Biochemist: The target is a CHC2-type zinc finger domain-containing protein from Pseudomonadota, and the binder is an antibody Fv. How does the starting design sit?

Target: MRYVSSSSGVIKPVCAFRRDRLPLPTKYYQEQGLVLKGGGEWKSAVCPFHDDSTPSLRVKTETGAFRCMVCSAHGGDVLAFHMQRYNLPFVAAARALGAWGLPK

Starting design: VH: QVQLVQSGAEVKKPGASVKVSCKASGYNFTNYVMHWVRQAPGQGLEWMGYINPINGYTKYNEKFKGKATMTSDTSASTAYMELSSLRSDDTAVYYCARSKPTPRNALAYWGQGTTVTVSS VL: DIVMTQSPSTLSASVGDRVTITCKASQSIYKLLAWYQQKPGKAPKLLISDANKLQSGVPSRFSGSGSGTEFTLTISSLQPDDFATYFCQQGLIPPLTFGQGTKLEIK

Computed backbone of the complex, before any changes:
């Protein structure tokens, strides 16, 4: 647990990114209104990062990693997706996903 | 060329049920969720929820849980919404709607609407 | 739920006027705001997404601005076809919520 001193001398815990609190990838992508297709490790969906009717987005449901085979949008987890999809700063996206809080 | 064609107007008595249909064409029905939006007479728009056409997952606005049931038939490219135990305040126009790929939380394509009138 | 509040509720204007409609969110929605136009007996039509991105086929006299909690829709020179009701909608957090609407009437 990280701490900082305040101007009053009281030691307070510092909030940080909690990767362990990120939503499960399949739940997250479903809540984003993506329709995931396929039975393999990488599922397909219509990419939300460019206008295309073809399911060009690949999503790894174990990790939340994503890559569009057409526009090359990509990232390693649902946080990266959320930041890029909604043009949010890191902390704002982490808070929105419930992944900003006291460290373990 | 995306089209959403809804079933015709319905007049129902209190306590009845109604099932509204939305037939999609011009795109692969299984690639997008289908949203439902309500508009009571002279009122604003209320989002009711959406359905995933592949696995049937639904996200309901809490206000409509227990009132609305969303289903789909992928072989017919048709989404359905059933309203149960109708009351006079269920009188409204009901729309199906779909987003573009970007943005997915704005509704670019709308059905013509289905008027449901509940009167004694 | 995020509450969306529009002002004014009714706006009277003449052809050629510049009109502005305001939408306020109860918490920051960043730029995740859409504007719709609705004419009597018709479905809503999406005009603007992401606060300021004009949809294909929408006349350039329509523009949107704002971020965070305050947003505006502007029609730079009102045309007869623009007399309608306008709704804003937040797209950040379900349930998706709409403003109560602004009716734009001919003066």
């Amino acid at each position: 647990m990280r701490y900082v001193s305040s101007s009053s001398g009281v030691i307070k815990p510092v909030c940080a990114f909690r990767r362990d609190r990120l939503p499960l990838p399949t739940k997250y992508y479903q809540e984003q209104g993506l329709v995931l297709k396929g039975g393999g490790e990488w599922k397909s969906a219509v990419c939300p990062f460019h206008d295309d009717s073809t399911p060009s987005l690949r999503v790894k449901t174990e990790t939340g990693a994503f890559r569009c085979m057409v526009c090359s949008a990509h990232g390693g987890d649902v946080l990266a997706f959320h930041m890029q999809r909604y043009n949010l700063p890191f902390v704002a996206a982490a808070r929105a996903l419930g992944a900003w809080g006291l460290p373990k | 060329q995306v089209q959403l064609v809804q079933s015709g107007a319905e007049v129902k008595k209190p306590g009845a049920s109604v099932k509204v249909s939305c037939k999609a064409s011009g795109y692969n029905f299984t690639n997008y969720v289908m949203h439902w939006v309500r508009q009571a007479p002279g009122q604003g728009l209320e989002w009711m929820g959406y359905i995933n056409p592949i696995n049937g997952y639904t996200k309901y606005n809490e206000k409509f849980k227990g009132k609305a049931t969303m289903t789909s038939d992928t072989s017919a490219s048709t989404a359905y919404m059933e309203l149960s135990s109708l009351r006079s305040d269920d009188t409204a126009v009901y729309y199906c709607a779909r987003s573009k790929p970007t943005p997915r939380n704005a509704l670019a394509y709308w059905g013509q609407g289905t008027t449901v009138t509940v009167s004694s | 739920d995020i509450v969306m509040t529009q002002s004014p509720s009714t706006l009277s204007a003449s052809v050629g006027d510049r009109v502005t409609i305001t939408c306020k969110a109860s918490q920051s929605i960043y730029k995740l705001l859409a504007w719709y136009q609705q004419k009597p007996g018709k479905a809503p039509k999406l005009l603007i997404s992401d606060a300021n991105k004009l949809q294909s086929g929408v006349p350039s006299r329509f523009s949107g601005s704002g971020s965070g909690t305050e947003f505006t829709l502007t029609i730079s020179s009102l045309q007869p076809d623009d007399f309608a009701t306008y709704f804003c909608q937040q797209g950040l957090i379900p349930p998706l919520t709409f403003g109560q609407g602004t009716k734009l009437e001919i003066k």

Structural biologist: Every structure and outcome here is computed, not measured. With each chain numbered sequentially, CDR-H1 and CDR-H2 cover the target's Gln30 to Lys37 stretch. CDR-H3 lies along its Val46 to His50 loop and reaches its Tyr86, while light Tyr30 rests on target Leu88 and Ala92.

Biochemist: Might the heavy N105D variant be expected to bind more poorly?

Structural biologist: No; it should bind better, and becomes the best design so far. Heavy Asn105 hydrogen-bonds to target Tyr86, whereas aspartate forms a salt bridge with target Arg85. That charge pairing probably helps, although heavy Arg104 also shifts, toward target Gln32 and Arg85.

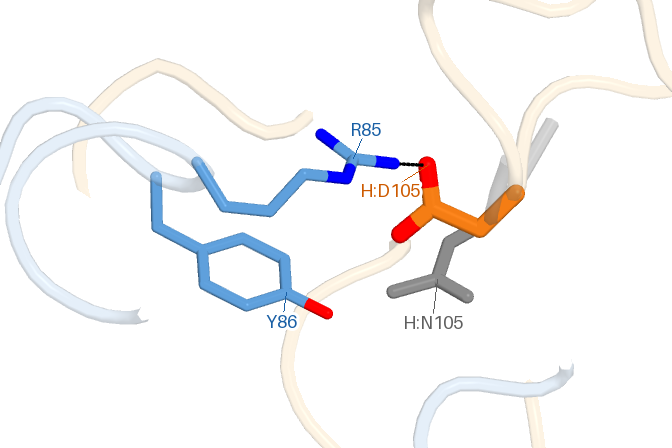
Heavy N105D, with the old side chain gray, the new one orange, and target Arg85 and Tyr86 blue. Here and below, any dashes link polar atoms that lie close in one sampled model; the text counts only contacts that most of the models share.

Biochemist: Would heavy V33L + M34I + P101R with light I93T strengthen the grip?

Structural biologist: No, the predicted grip weakens greatly, and no reliable pose emerges. Beforehand, heavy Val33 and Pro101 rest on target Gly33 and Val46 respectively; the other two positions make no steady contact. Larger replacements may crowd the interface, but this trial cannot apportion blame.

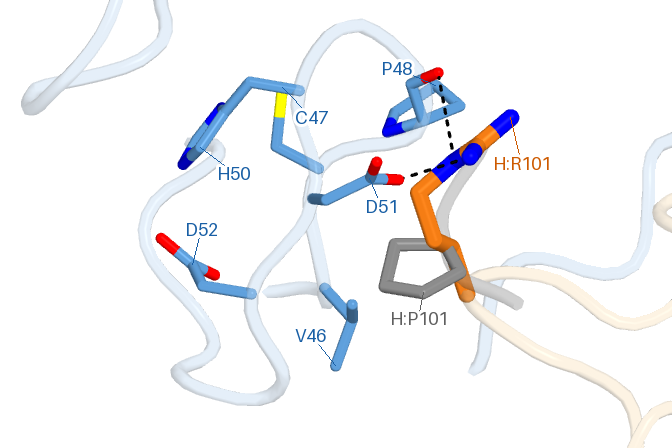
Heavy P101R beside target Val46, Pro48 and Asp51.

Biochemist: Does heavy V33L alone improve complementarity?

Structural biologist: No, modelled binding worsens sharply, leaving the pose uncertain. Valine sits against target Gly33, which has no side chain, so there is probably little room for the longer leucine.

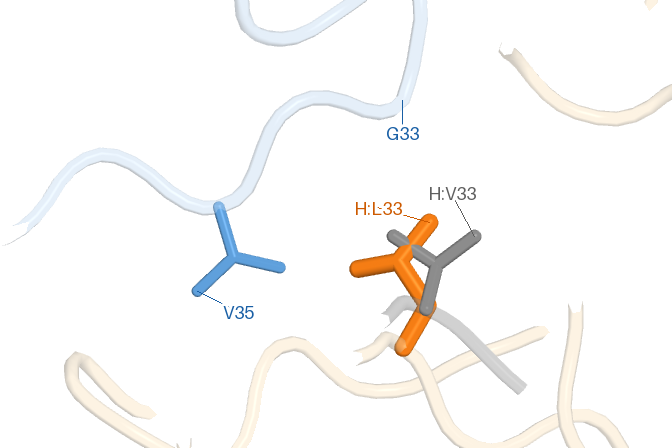
Heavy V33L beside target Gly33 and Val35.

Biochemist: Does heavy P101M + R104G lose affinity?

Structural biologist: Yes, much predicted affinity is lost, along with any dependable pose. The edits remove the proline against target Val46 and the arginine hydrogen-bonding to target Gln32 and Tyr86. Losing proline and adding glycine could also loosen CDR-H3.

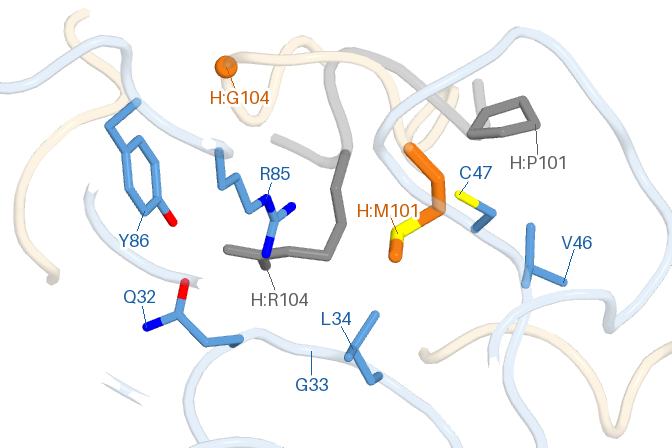
Heavy P101M + R104G with target Gln32, Val46 and Tyr86.

Biochemist: Might heavy N31Y + V33T + Y57N + T102Y bind more poorly?

Structural biologist: Yes, poorer binding is expected. Heavy Tyr102 adds contact with target Asp51, but heavy Tyr31 trades hydrogen bonds for packing. Heavy Thr33 only grazes target Gly33, and heavy Asn57 loses the tyrosine's bond to target Glu31. The losses apparently outweigh the added surface.

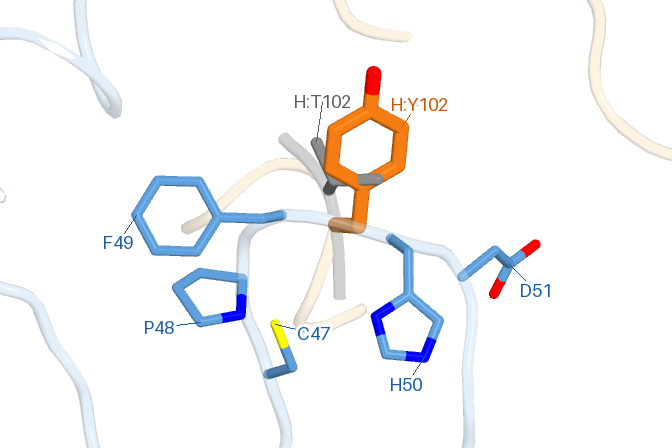
Heavy T102Y along target Cys47 to Asp51.

Biochemist: Would heavy V33T + P101G + P103R + D105N tighten the hold?

Structural biologist: No, the computed hold is far weaker, with no trustworthy placement. The edits remove the charge paired with target Arg85 and two prolines that may shape CDR-H3, and put a polar group where valine meets target Gly33. Their effects cannot be separated.

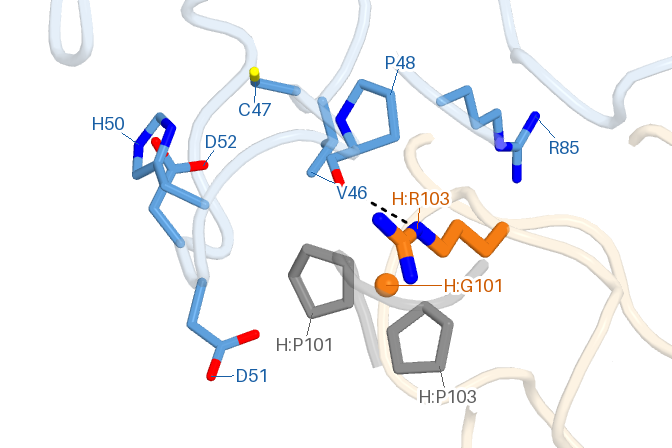
Heavy P101G + P103R with target Val46, Pro48 and Arg85.

Biochemist: Does heavy N31Y by itself improve the fit?

Structural biologist: No, predicted binding is far worse. Heavy Asn31 hydrogen-bonds to target Lys37 and the Ser53 backbone. Tyrosine merely lies against target Lys37, Val46 and Pro55, apparently a poor substitute. Its earlier companion edits soften the loss, for reasons the contacts leave unclear.

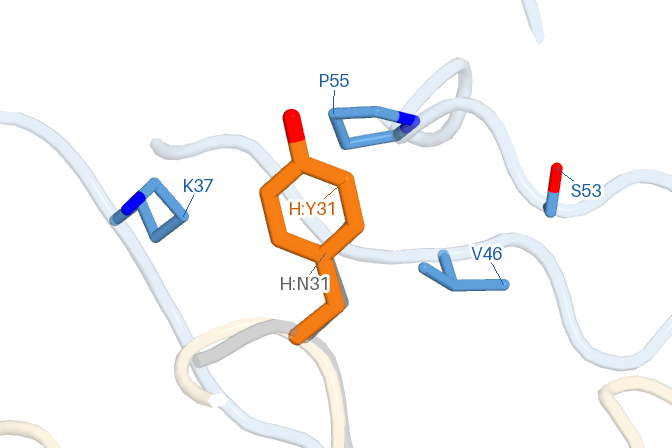
Heavy N31Y among target Lys37, Val46, Ser53 and Pro55.

Biochemist: Does heavy Y32R + V33L + D105N with light Y30D cost affinity?

Structural biologist: Yes, a large loss is predicted, and the pose is unresolved. Charged residues replace the aromatic rings against target Val46 and Leu88, and the aspartate facing target Arg85 goes. Heavy V33L alone could account for the drop, however.

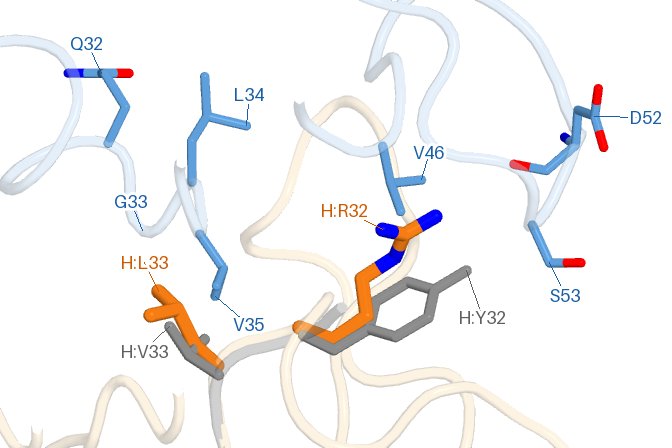
Heavy Y32R + V33L laid onto the earlier pose, with target Gly33 and Val46.

Biochemist: Might heavy V33L + N52I bind less well?

Structural biologist: Yes, far poorer binding is expected, without a settled pose. Heavy Asn52 touches target Val35, a plausible partner for hydrophobic isoleucine, yet that edit fails to rescue the leucine facing target Gly33.

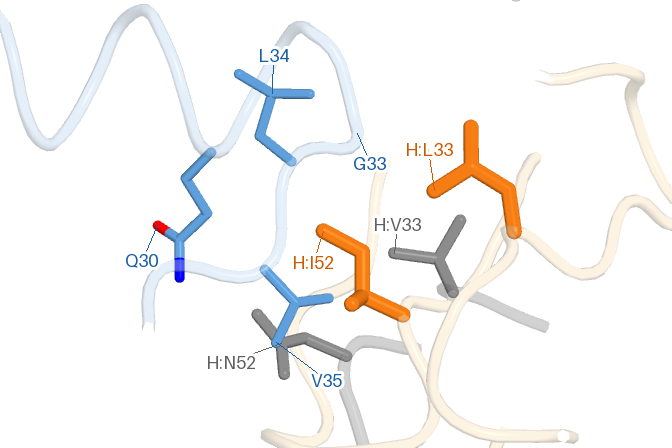
Heavy V33L + N52I beside target Gly33 and Val35.

Biochemist: Would heavy N31Y + V33W + I54Y + T102N strengthen binding?

Structural biologist: No, it should weaken greatly, and no convincing complex forms. Bulky rings replace smaller residues against target Gly33, Val35 and Lys37, while the threonine along target Pro48 to His50 becomes more polar. Crowding is plausible, and heavy N31Y is already costly alone.

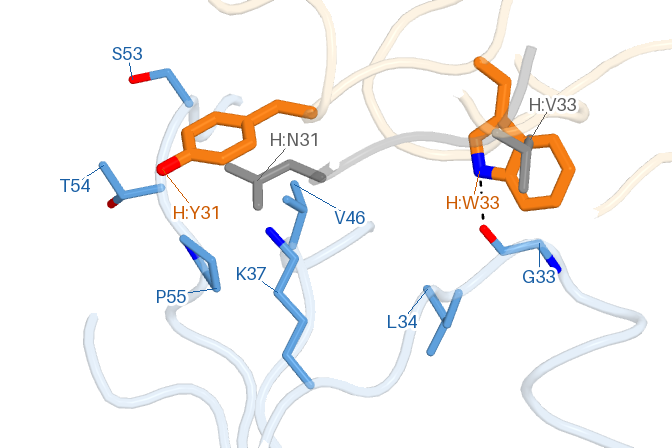
Heavy N31Y + V33W with target Gly33, Lys37 and Val46.

Biochemist: Does heavy Y32S + R104D improve complementarity?

Structural biologist: No, computed binding worsens severely, with no reliable placement. Aspartate might seem suited to nearby target Arg85, but it lacks arginine's reach and hydrogen-bond donors for target Gln32 and Tyr86. Serine also removes the ring covering target Val46.

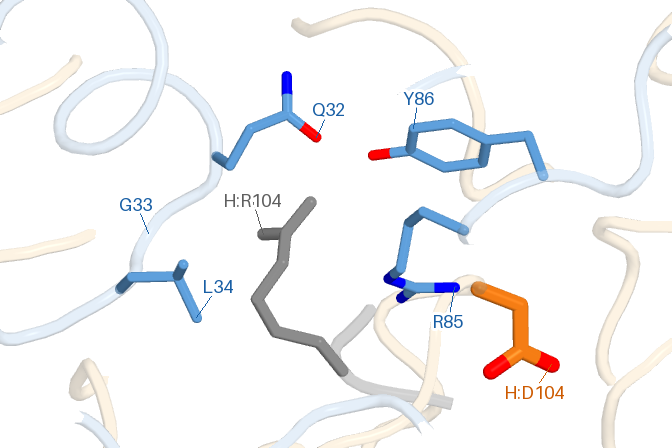
Heavy R104D laid onto the earlier pose, with target Gln32, Arg85 and Tyr86.

Biochemist: Does heavy N52D + Y57N lose affinity?

Structural biologist: Yes, predicted affinity falls steeply, and the pose is doubtful. Aspartate brings charge beside hydrophobic target Val35, while the tyrosine lying on target Gln30 and bonding to Glu31 disappears. Either could hurt.

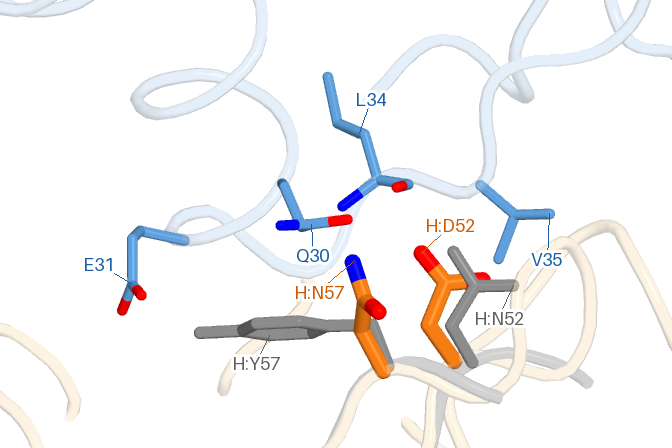
Heavy N52D + Y57N laid onto the earlier pose, with target Gln30, Glu31 and Val35.

Biochemist: Might heavy K59G + R104N bind more poorly?

Structural biologist: Yes, much poorer binding is expected, with no clear pose. Glycine cannot keep lysine's salt bridge to target Glu31, and asparagine is probably too short for arginine's bonds to target Gln32 and Tyr86.

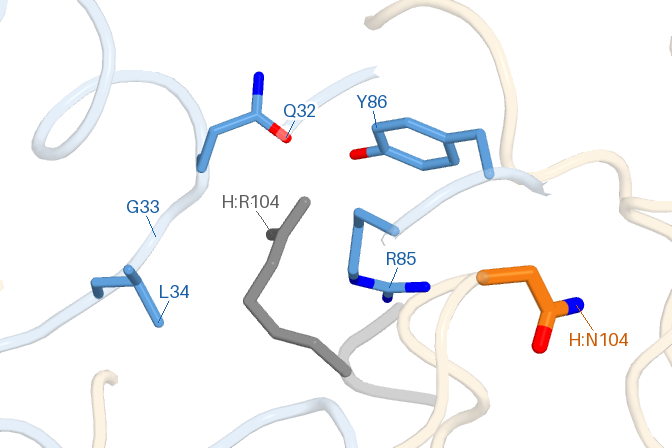
Heavy R104N laid onto the earlier pose, with target Gln32, Arg85 and Tyr86.

Biochemist: Would heavy R104S with light P94K strengthen the grip?

Structural biologist: Yes, predicted binding strengthens, and both join heavy N105D in the best design so far. Serine gives up arginine's contacts but removes a positive charge beside target Arg85, which now bonds to the backbone of heavy Thr102 and Pro103. Light Lys94, unlike proline, reaches the backbone of target Glu31. Either edit could supply the gain.

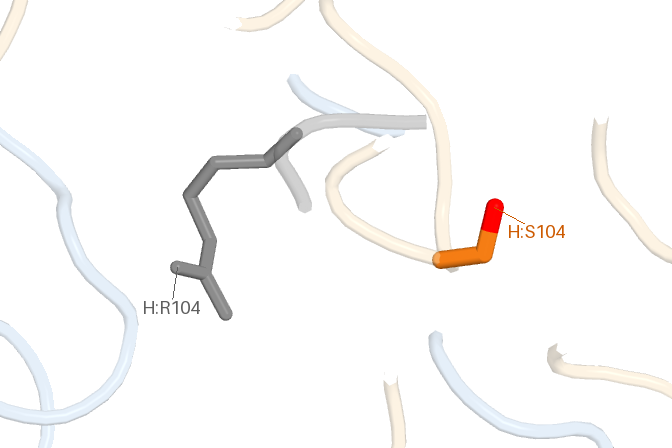
Heavy R104S, with the old binder laid onto the new pose and no target residue close enough to draw.

Biochemist: Does heavy D105N now improve the fit?

Structural biologist: No, modelled binding worsens. The salt bridge to target Arg85 becomes a hydrogen bond, and heavy Pro103 loses its backbone bond to that arginine. The charge appears useful in this loop arrangement.

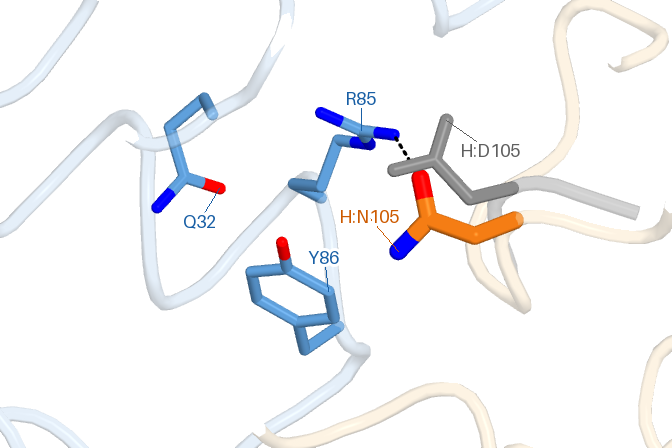
Heavy D105N with target Gln32, Arg85 and Tyr86.

Biochemist: Does heavy S99E lose affinity?

Structural biologist: Yes, a great deal, by prediction. Serine has no steady contact, and glutamate only brushes target Gly33 and Arg85. An unpaired charge near heavy Asp105 may be the cost.

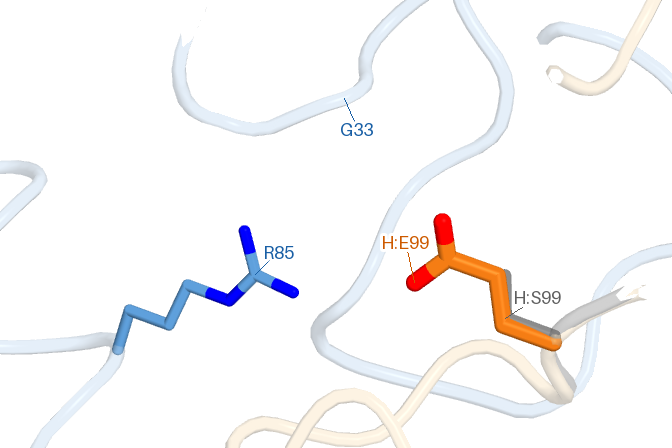
Heavy S99E with target Gly33 and Arg85.

Biochemist: Might heavy S99E + D105N bind more poorly than the best design so far?

Structural biologist: Yes, poorer binding is expected, though less drastically than with S99E alone. Heavy Glu99 takes over the salt bridge to target Arg85, heavy Asn105 hydrogen-bonds to it, and heavy Pro103 loses its bond. This suggests that the arginine accommodates one acidic partner better than two.

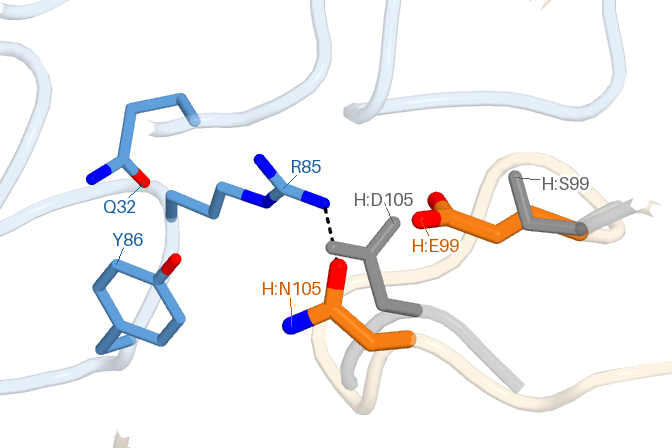
Heavy S99E + D105N with target Gln32, Arg85 and Tyr86.

Biochemist: Would heavy P103R + S104R + D105N with light Y30F strengthen the grip?

Structural biologist: Yes, predicted binding strengthens, and all four are kept. Heavy Arg103 loses proline's contact with target Arg85, and heavy Asn105 gives up the salt bridge. Instead, heavy Arg104 lies against target Arg85 and Tyr86, making backbone hydrogen bonds with the former despite their like charges. Light Phe30 extends the ring's contact from target Leu88 to Pro89 and Ala92, a nonpolar patch that may suit a ring without a hydroxyl. No single edit can take the credit.

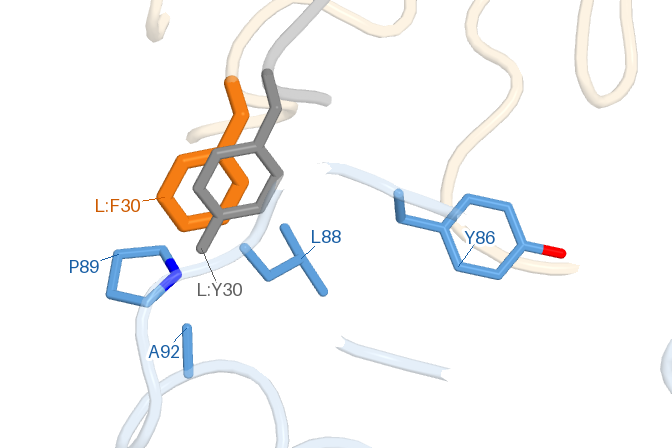
Light Y30F with target Tyr86, Leu88, Pro89 and Ala92.

Biochemist: Which design is best overall?

Structural biologist: That one, predicted to bind far better than the start. Heavy Arg104 and Asn105 are back as they began, leaving heavy P103R and light Y30F + P94K as the net edits.

Final design: VH: QVQLVQSGAEVKKPGASVKVSCKASGYNFTNYVMHWVRQAPGQGLEWMGYINPINGYTKYNEKFKGKATMTSDTSASTAYMELSSLRSDDTAVYYCARSKPTRRNALAYWGQGTTVTVSS VL: DIVMTQSPSTLSASVGDRVTITCKASQSIFKLLAWYQQKPGKAPKLLISDANKLQSGVPSRFSGSGSGTEFTLTISSLQPDDFATYFCQQGLIKPLTFGQGTKLEIK

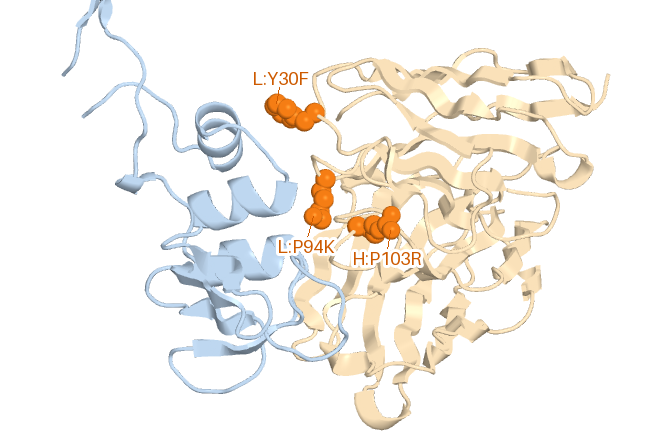
The final complex, target pale blue and binder pale orange, with side chains that differ from the start as orange spheres.

Biochemist: What does this target want from a binder?

Structural biologist: The predictions favor a small hydrogen-bonding residue, heavy Asn31, at target Lys37 and Ser53, and compact heavy Val33 against target Gly33. With less direct evidence, they favor aromatic rings: heavy Tyr32 on target Val46, heavy Tyr50 and Tyr57 at target Gln30 and Glu31, and light Phe30 on the target's Leu88 patch. Heavy Pro101 and Thr102 supply short side chains along the target's Pro48 to Asp51 loop.

Target Arg85 can be met either by a salt bridge from heavy Asp105 or by CDR-H3 backbone bonds with heavy Arg104 alongside, so that loop's residues are best judged together. The predictions argue against tyrosine at heavy 31, leucine at heavy 33, and glutamate at heavy 99, especially with another acid nearby.